The target is a CYTH domain-containing protein from Bacillales. Its binding site spans strands and loops, with a hydrophobic patch at one end and a more polar, largely basic surface at the other.

Target sequence: MGRNQLGGVTMGKYAKHNNKIYSVNIRNDKYRLKSKEQENGFKELIDLGGNVHHDIFIKEVTLDEIDFLFELRHRIIYKGKEYEAFSIGELVIDDGKITLFSSDYKDYESNGFEKKEQFVFTKEVSIYEIDALVEIMEPILEFFNFPEERKVIPSNQVKEYLGNFS

Starting binder, an 85-residue minibinder of three helices: MTNAEQQRAADRDFAELLRAVEALHGAIQRMTPGEWDRNRAALRREWRALNDRHDDLVFKDIDFLPPDAGRARDRLNIIWFALYN

The two are predicted to dock like this:
Amino acid sequence: MGRNQLGGVTMGKYAKHNNKIYSVNIRNDKYRLKSKEQENGFKELIDLGGNVHHDIFIKEVTLDEIDFLFELRHRIIYKGKEYEAFSIGELVIDDGKITLFSSDYKDYESNGFEKKEQFVFTKEVSIYEIDALVEIMEPILEFFNFPEERKVIPSNQVKEYLGNFS
Amino acid sequence: MTNAEQQRAADRDFAELLRAVEALHGAIQRMTPGEWDRNRAALRREWRALNDRHDDLVFKDIDFLPPDAGRARDRLNIIWFALYN
């Protein structure tokens, strides 16, 4: 199993609408919400090839219908330090491992990080070695004045949290 | 245009995007620290343009994304990390 399109949990855009959170695609003031379930106002997706996707439902909404618009990011607290971790999803669940990203040369020198490429150091760790997962909701676009929201998921809840992403 | 032709057009668009993102990545890998510092702002603008293009293509093809869409997203994310950290 290799990475597919957006692979694992990556940075993505989300909208709060009718007290639910949906992934959203945004272009030229058009907002398109995606759901896995039939819901009021959502219609089955018909792709470019004319194929109906029975597990993908789309609703086009206006800005006035959006209560909060944000990018979703995740970081990992490992040995008391917070690291970026882009690919936390299906691969993490299957392998039990997370790749931490650092721009700090001291992590390369002293903390077992490898130089992955220029300006980027990495370390693969077991999901059982981390202190916590941090969910970050960063406001975007018209919501730039809203406060950033952070939620700390303790290590013993991380597998369950990640399982809800599939 | 047939369904197959539409799918091939999406594949070409994302392959072209991926090549552009990989070109940016390659340029960064070849920079000296001095070039990196001097060019950071210009590189961030280039990144933004490619990221916007990725968003445009995803919006157009929202529920059919070829593998290159994910590959481009992953590369854009790592470039973002380097540029903003």
């Amino acid at each position: 199993m290799g990475r597919n399109q957006l692979g694992g949990v990556t940075m993505g855009k989300y909208a709060k609408h009718n007290n639910k959170i949906y992934s959203v695609n945004i272009r030229n003031d058009k907002y398109r919400l995606k759901s896995k379930e039939q819901e009021n106002g959502f219609k089955e997706l018909i792709d470019l090839g004319g194929n109906v996707h029975h597990d993908i439902f789309i609703k086009e909404v206006t800005l006035d219908e959006i209560d909060f618009l944000f990018e979703l990011r995740h970081r990992i607290i490992y040995k008391g330090k917070e690291y970026e971790a882009f690919s936390i999803g299906e691969l993490v669940i299957d392998d039990g491992k997370i790749t931490l990203f650092s721009s700090d040369y001291k992590d390369y020198e002293s903390n077992g990080f490898e130089k992955k490429e220029q300006f980027v150091f990495t370390k693969e760790v077991s999901i059982y070695e981390i202190d916590a997962l941090v969910e970050i909701m960063e406001p975007i676009l018209e919501f730039f004045n809203f406060p950033e929201e952070r939620k700390v998921i303790p290590s013993n809840q991380v597998k369950e949290y990640l399982g809800n992403f599939s | 245009m047939t369904n197959a032709e539409q799918q091939r057009a999406a594949d070409r668009d994302f392959a072209e995007l991926l090549r552009a993102v990989e070109a940016l990545h390659g340029a960064i890998q070849r920079m000296t620290p001095g070039e990196w510092d001097r060019n950071r702002a210009a590189l961030r603008r280039e990144w933004r343009a490619l990221n916007d293009r990725h968003d445009d293509l995803v919006f157009k093809d929202i529920d059919f994304l070829p593998p290159d869409a994910g590959r481009a997203r992953d590369r854009l994310n790592i470039i973002w990390f380097a540029l903003y950290n």

At the outset, the binder's third helix lies against target F86, F101 and V120, and its second crosses target N25, R27 and R32. Its first helix reaches target L48 and G49 at one end and target E117 to F119 at the other. All structures here are modeled, and every effect on binding is a prediction rather than a measurement. Each variant is made from, and compared with, the incumbent, the best design so far.

## Variant 1: R30F

When R30F is introduced, the complex is predicted to be weaker. In the first helix, binder R30 only grazes target Q118, and phenylalanine finds no lasting partner. The binder shifts, losing the backbone hydrogen bond from its M31 to target Q118 and the packing of its W36 against target F119. The cost may therefore be indirect.

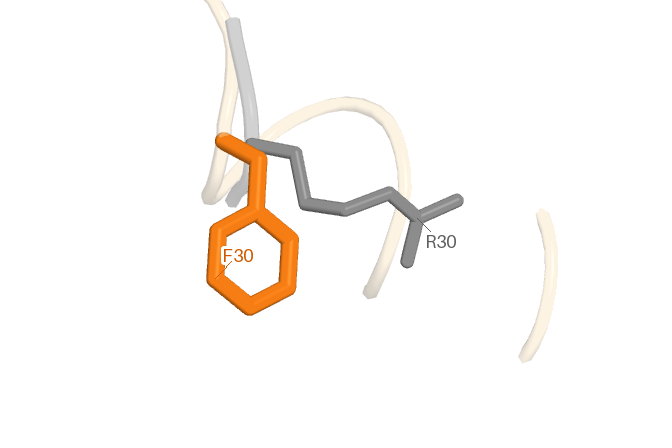
R30F, with the old binder laid onto the new pose, the old side chain gray and the new orange; target residues, blue in other close-ups, are too distant to appear. These views use one predicted model apiece and draw its polar contacts as dashes; only those that persist from model to model count as bonds in the text.

## Variant 2: I62Y and R75K

Introducing I62Y and R75K leaves predicted affinity about the same. Binder loop residue I62 rests on target N25 and R32, whereas tyrosine, in a shifted pose, merely brushes target R3. In the third helix, lysine does not keep the salt bridge from binder R75 to target E117. New hydrogen bonds from the first helix to target D47 and N51 may compensate.

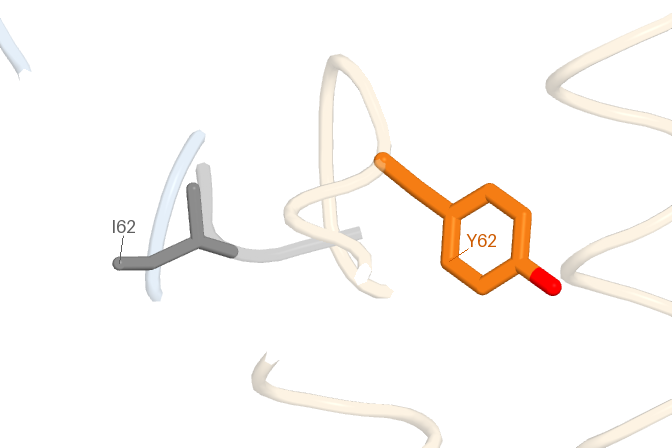
I62Y, with the old binder laid onto the new pose and no target residue near enough to draw.

## Variant 3: H54L and F81D

The H54L, F81D variant is predicted to bind far less tightly than the incumbent. Binder H54, in the second helix, has no stable target contact, but F81, in the third, nestles among target E84, F86, F101, S102, S103 and V120. The variant cannot be placed reliably. Putting a carboxylate in that largely nonpolar site is the likelier cause, although the edits are not separated.

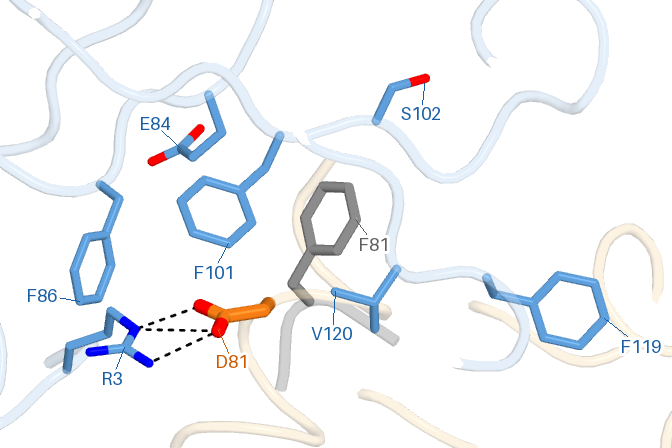
F81D with target R3, E84, F86, F101, S102, F119 and V120.

## Variant 4: I62Q and I78K

The prediction for I62Q with I78K is strongly affinity-reducing. Both isoleucines supply packing, binder I62 against target N25 and R32, and binder I78 against target F101 and V120. No dependable pose emerges. Since position 62 accepts tyrosine in variant 2, suspicion falls mainly on the lysine, whose charge would be costly to bury in the hydrophobic patch.

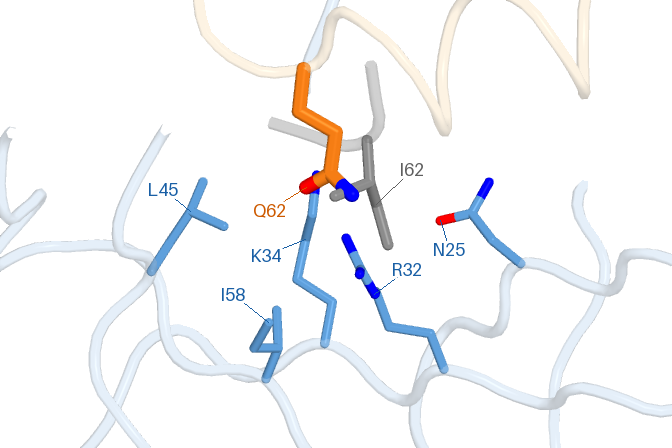
I62Q with target N25, R32, K34, L45 and I58.

## Variant 5: D61Y and W80R

When D61Y and W80R are introduced, the modeled complex is about as tight as before. Binder W80 lies on target M11, E84 and F86; arginine instead forms salt bridges with target E71 and E138, while approaching the like charge of target R73. The new loop tyrosine meets target L48. The pose shifts, and gains and losses appear to cancel.

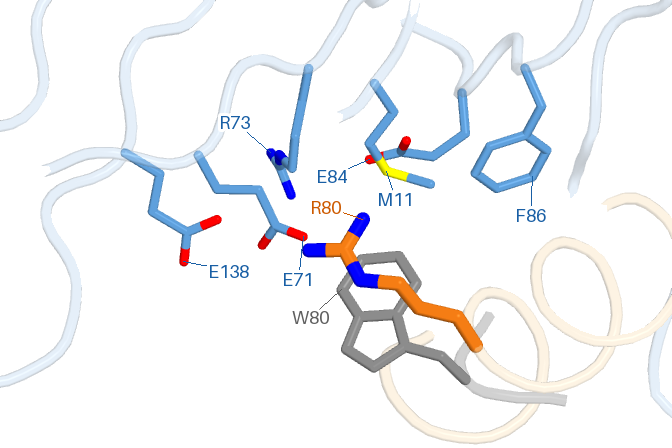
W80R with target M11, E71, R73, E84, F86 and E138.

## Variant 6: F59K and I62E

Introducing F59K and I62E decreases predicted affinity. Binder F59, in the second helix, spreads across target N25, I26, R27, K30 and R32, with binder I62 alongside. Neither replacement holds a contact, and the binder adopts a different pose. Lysine plausibly suits this basic surface poorly, but the glutamate may share responsibility.

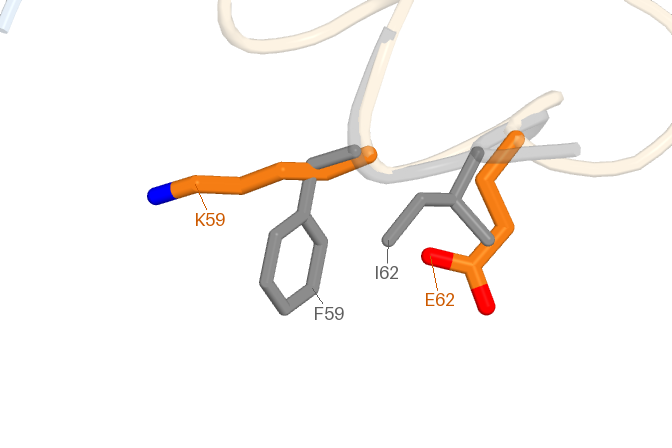
F59K and I62E, with the old binder laid onto the new pose and no target residue within drawing range.

## Variant 7: N3I and I28M

The N3I, I28M variant is expected to bind less tightly than the incumbent. Both edits lie in the first helix. Position 3 still touches target G49, while methionine keeps the backbone hydrogen bond to target Q118 but loses isoleucine's packing against target F119. That loss may contribute, though neither edit is tested alone.

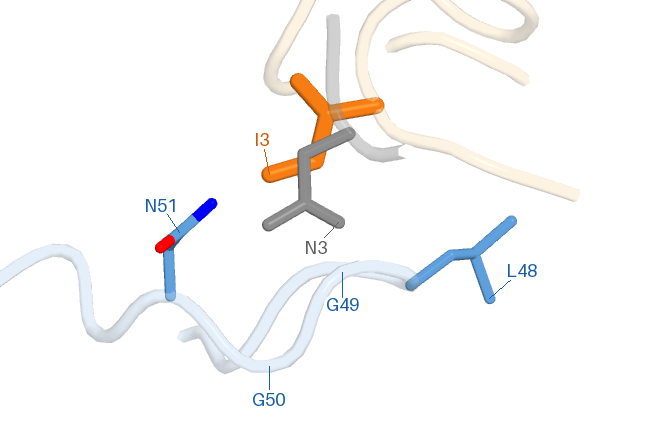
N3I with target L48, G49, G50 and N51.

## Variant 8: L65P

The prediction for L65P is roughly affinity-neutral. Binder L65 sits in a loop and only skims target Q5, so little is surrendered when proline makes no steady contact. The neighboring binder D63 and F64 gain packing, while binder I28 loses a backbone hydrogen bond. The starting design remains the incumbent.

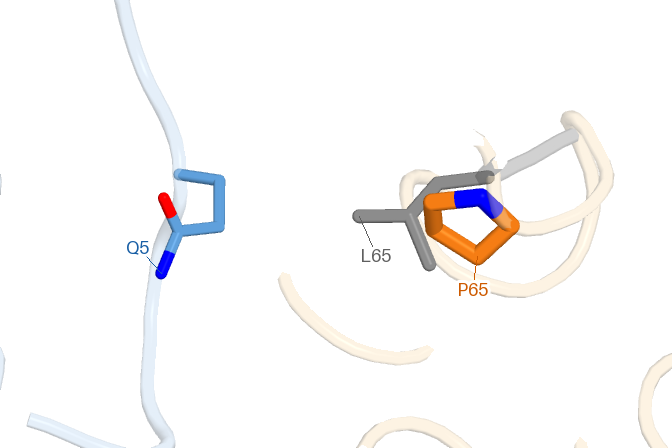
L65P with target Q5.

## Variant 9: D63G and A82I

When D63G and A82I are introduced, the predicted complex is tighter. In the third helix, binder A82 scarcely reaches target F119 and V120, whereas the larger isoleucine packs against both. In the loop, glycine gives up aspartate's contact with target L45 and lightly touches target D47 and H53.

The pose shifts, drawing binder I28 off target F119. Fuller hydrophobic packing and a more flexible loop are both plausible contributors. The two edits are carried forward.

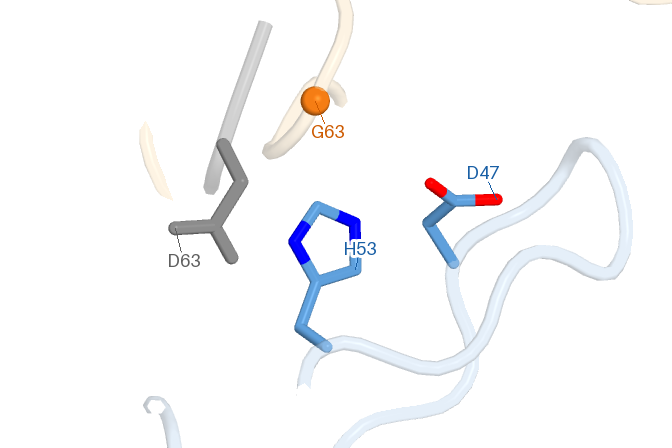
D63G with target D47 and H53, the old binder laid onto the new pose.

## Variant 10: W36L

Introducing W36L increases predicted affinity. In the incumbent's shifted pose, binder W36, in the second helix, no longer has a steady partner. Leucine reaches target F119, and binder I28 regains its contact with the same residue. The smaller side chain seems to let both helices close around this aromatic ring, so fit can matter more than bulk. W36L is kept.

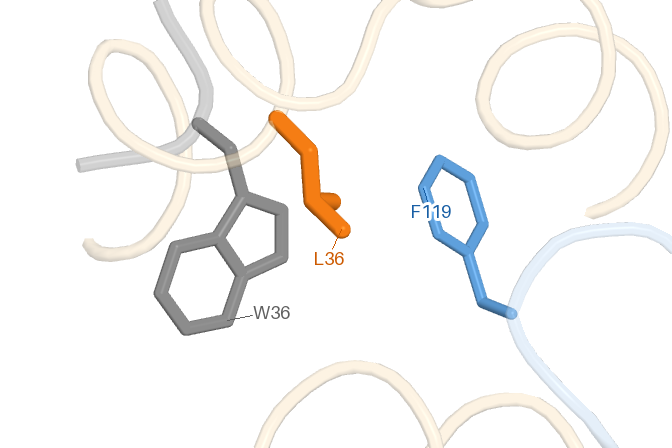
W36L with target F119.

## Variant 11: Q6V and V58E

The Q6V, V58E variant is predicted to bind about as tightly as the incumbent. Early in the first helix, valine loses glutamine's hydrogen bonds to the backbone of target L48 and G49 but still leans on L48. Such bonds may add little where water can replace them. Binder V58 hardly touches target N25, and glutamate finds no partner. Neither edit is kept.

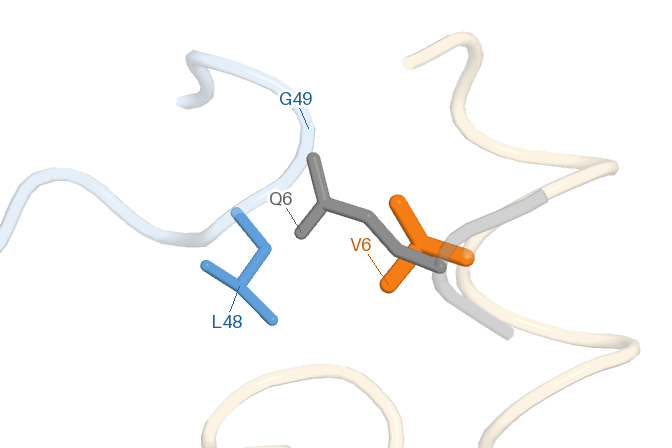
Q6V with target L48 and G49.

## Variant 12: Q6S and F59S

Together, Q6S and F59S are computed to be about affinity-neutral. Binder S6 only grazes target L48 and G49, and binder S59 retains contact with target R27 while losing N25 and R32. Binder D56 gains a salt bridge to target R27 and binder K60 packs against it, perhaps making up the difference. An aromatic ring at 59 thus appears dispensable in this background. The incumbent stands.

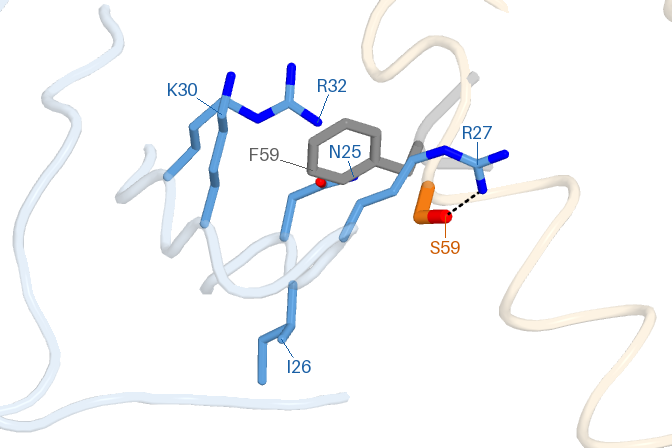
F59S with target N25, I26, R27, K30 and R32.

## Variant 13: Q6Y and N77W

When Q6Y and N77W are introduced, the modeled complex is tighter. In the third helix, binder N77 touches only target F86; tryptophan covers target A85, F86 and F101 and hydrogen-bonds to the backbone of S87. An indole, with its broad face and hydrogen-bond donor, seems well matched to this site, although binder W80 and F81 lose contact with target F86.

Binder Y6 trades glutamine's hydrogen bonds for packing along target D47, L48 and G49. Either edit could contribute, and both are carried forward.

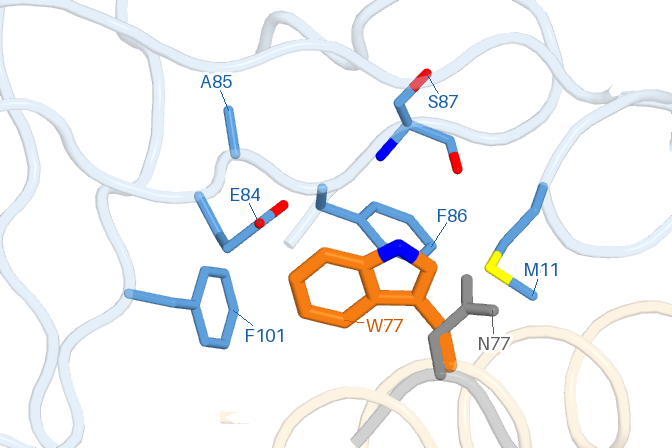
N77W with target M11, E84, A85, F86, S87 and F101.

## Variant 14: Y6V and D61Y

Introducing Y6V and D61Y leaves predicted affinity essentially unchanged. Binder V6 keeps only the contact with target L48, and binder Y61 packs against that same leucine, which aspartate barely reaches. This hints that W77 matters more in the preceding gain, though Y61 could be masking a loss at position 6. Neither edit is retained.

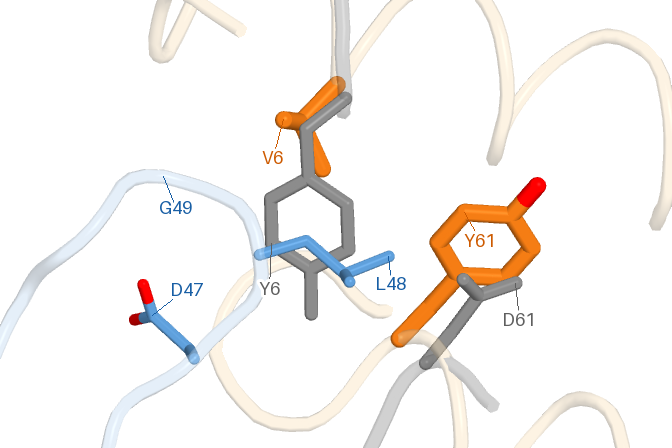
Y6V and D61Y with target D47, L48 and G49.

## Variant 15: R53M and F59Y

The R53M, F59Y variant is expected to bind about as tightly as the incumbent. Binder position 53, in the second helix, has no stable target contact with either side chain. Tyrosine at 59 preserves phenylalanine's packing, reaches target K30 and adds a hydrogen bond to target E60, which may only repay the cost of stripping water from both partners. The incumbent stays.

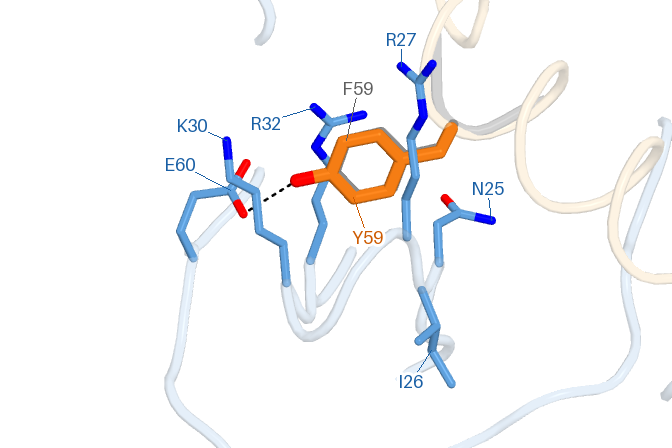
F59Y with target N25, I26, R27, K30, R32 and E60.

## What the target wants

The best design is variant 13, which carries Q6Y, W36L, D63G, N77W and A82I. Its interface is modeled with confidence, and it is predicted to bind far better than the start.

Final sequence: MTNAEYQRAADRDFAELLRAVEALHGAIQRMTPGELDRNRAALRREWRALNDRHDDLVFKDIGFLPPDAGRARDRLWIIWFILYN

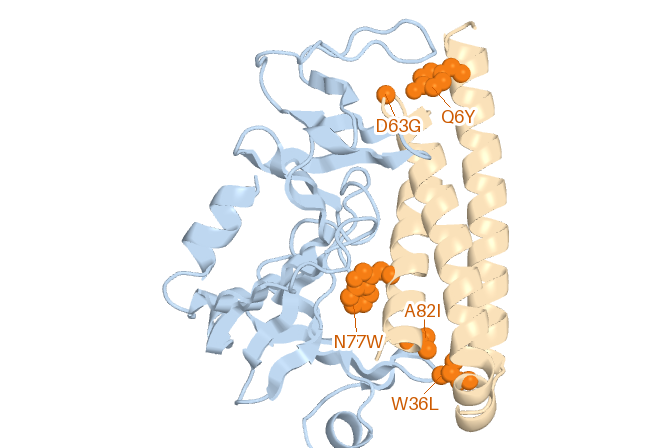
The final complex, with the target pale blue, the binder pale orange and side chains that differ from the start as orange spheres.

The predictions chiefly favor a hydrophobic face on the binder's third helix, with aromatic residues at 77 and 81 and isoleucines at 78 and 82 covering target F86, F101, F119 and V120. That evidence comes from paired edits. The only isolated gain is leucine at binder position 36, which joins binder I28 against target F119.

On the polar side, the favored design pairs binder D55 and D56 with target K13 and R27, although neither aspartate is tested. Binder position 59 accepts phenylalanine, tyrosine or serine, and position 6 is similarly permissive in the combinations tried.

The predictions disfavor variants that put charge at binder 78 or 81, combine K59 with E62 or I3 with M28, or place phenylalanine at 30. Charge appears tolerable where it finds partners, as binder R80 does with target E71 and E138, but an added polar contact is no assurance of tighter predicted binding.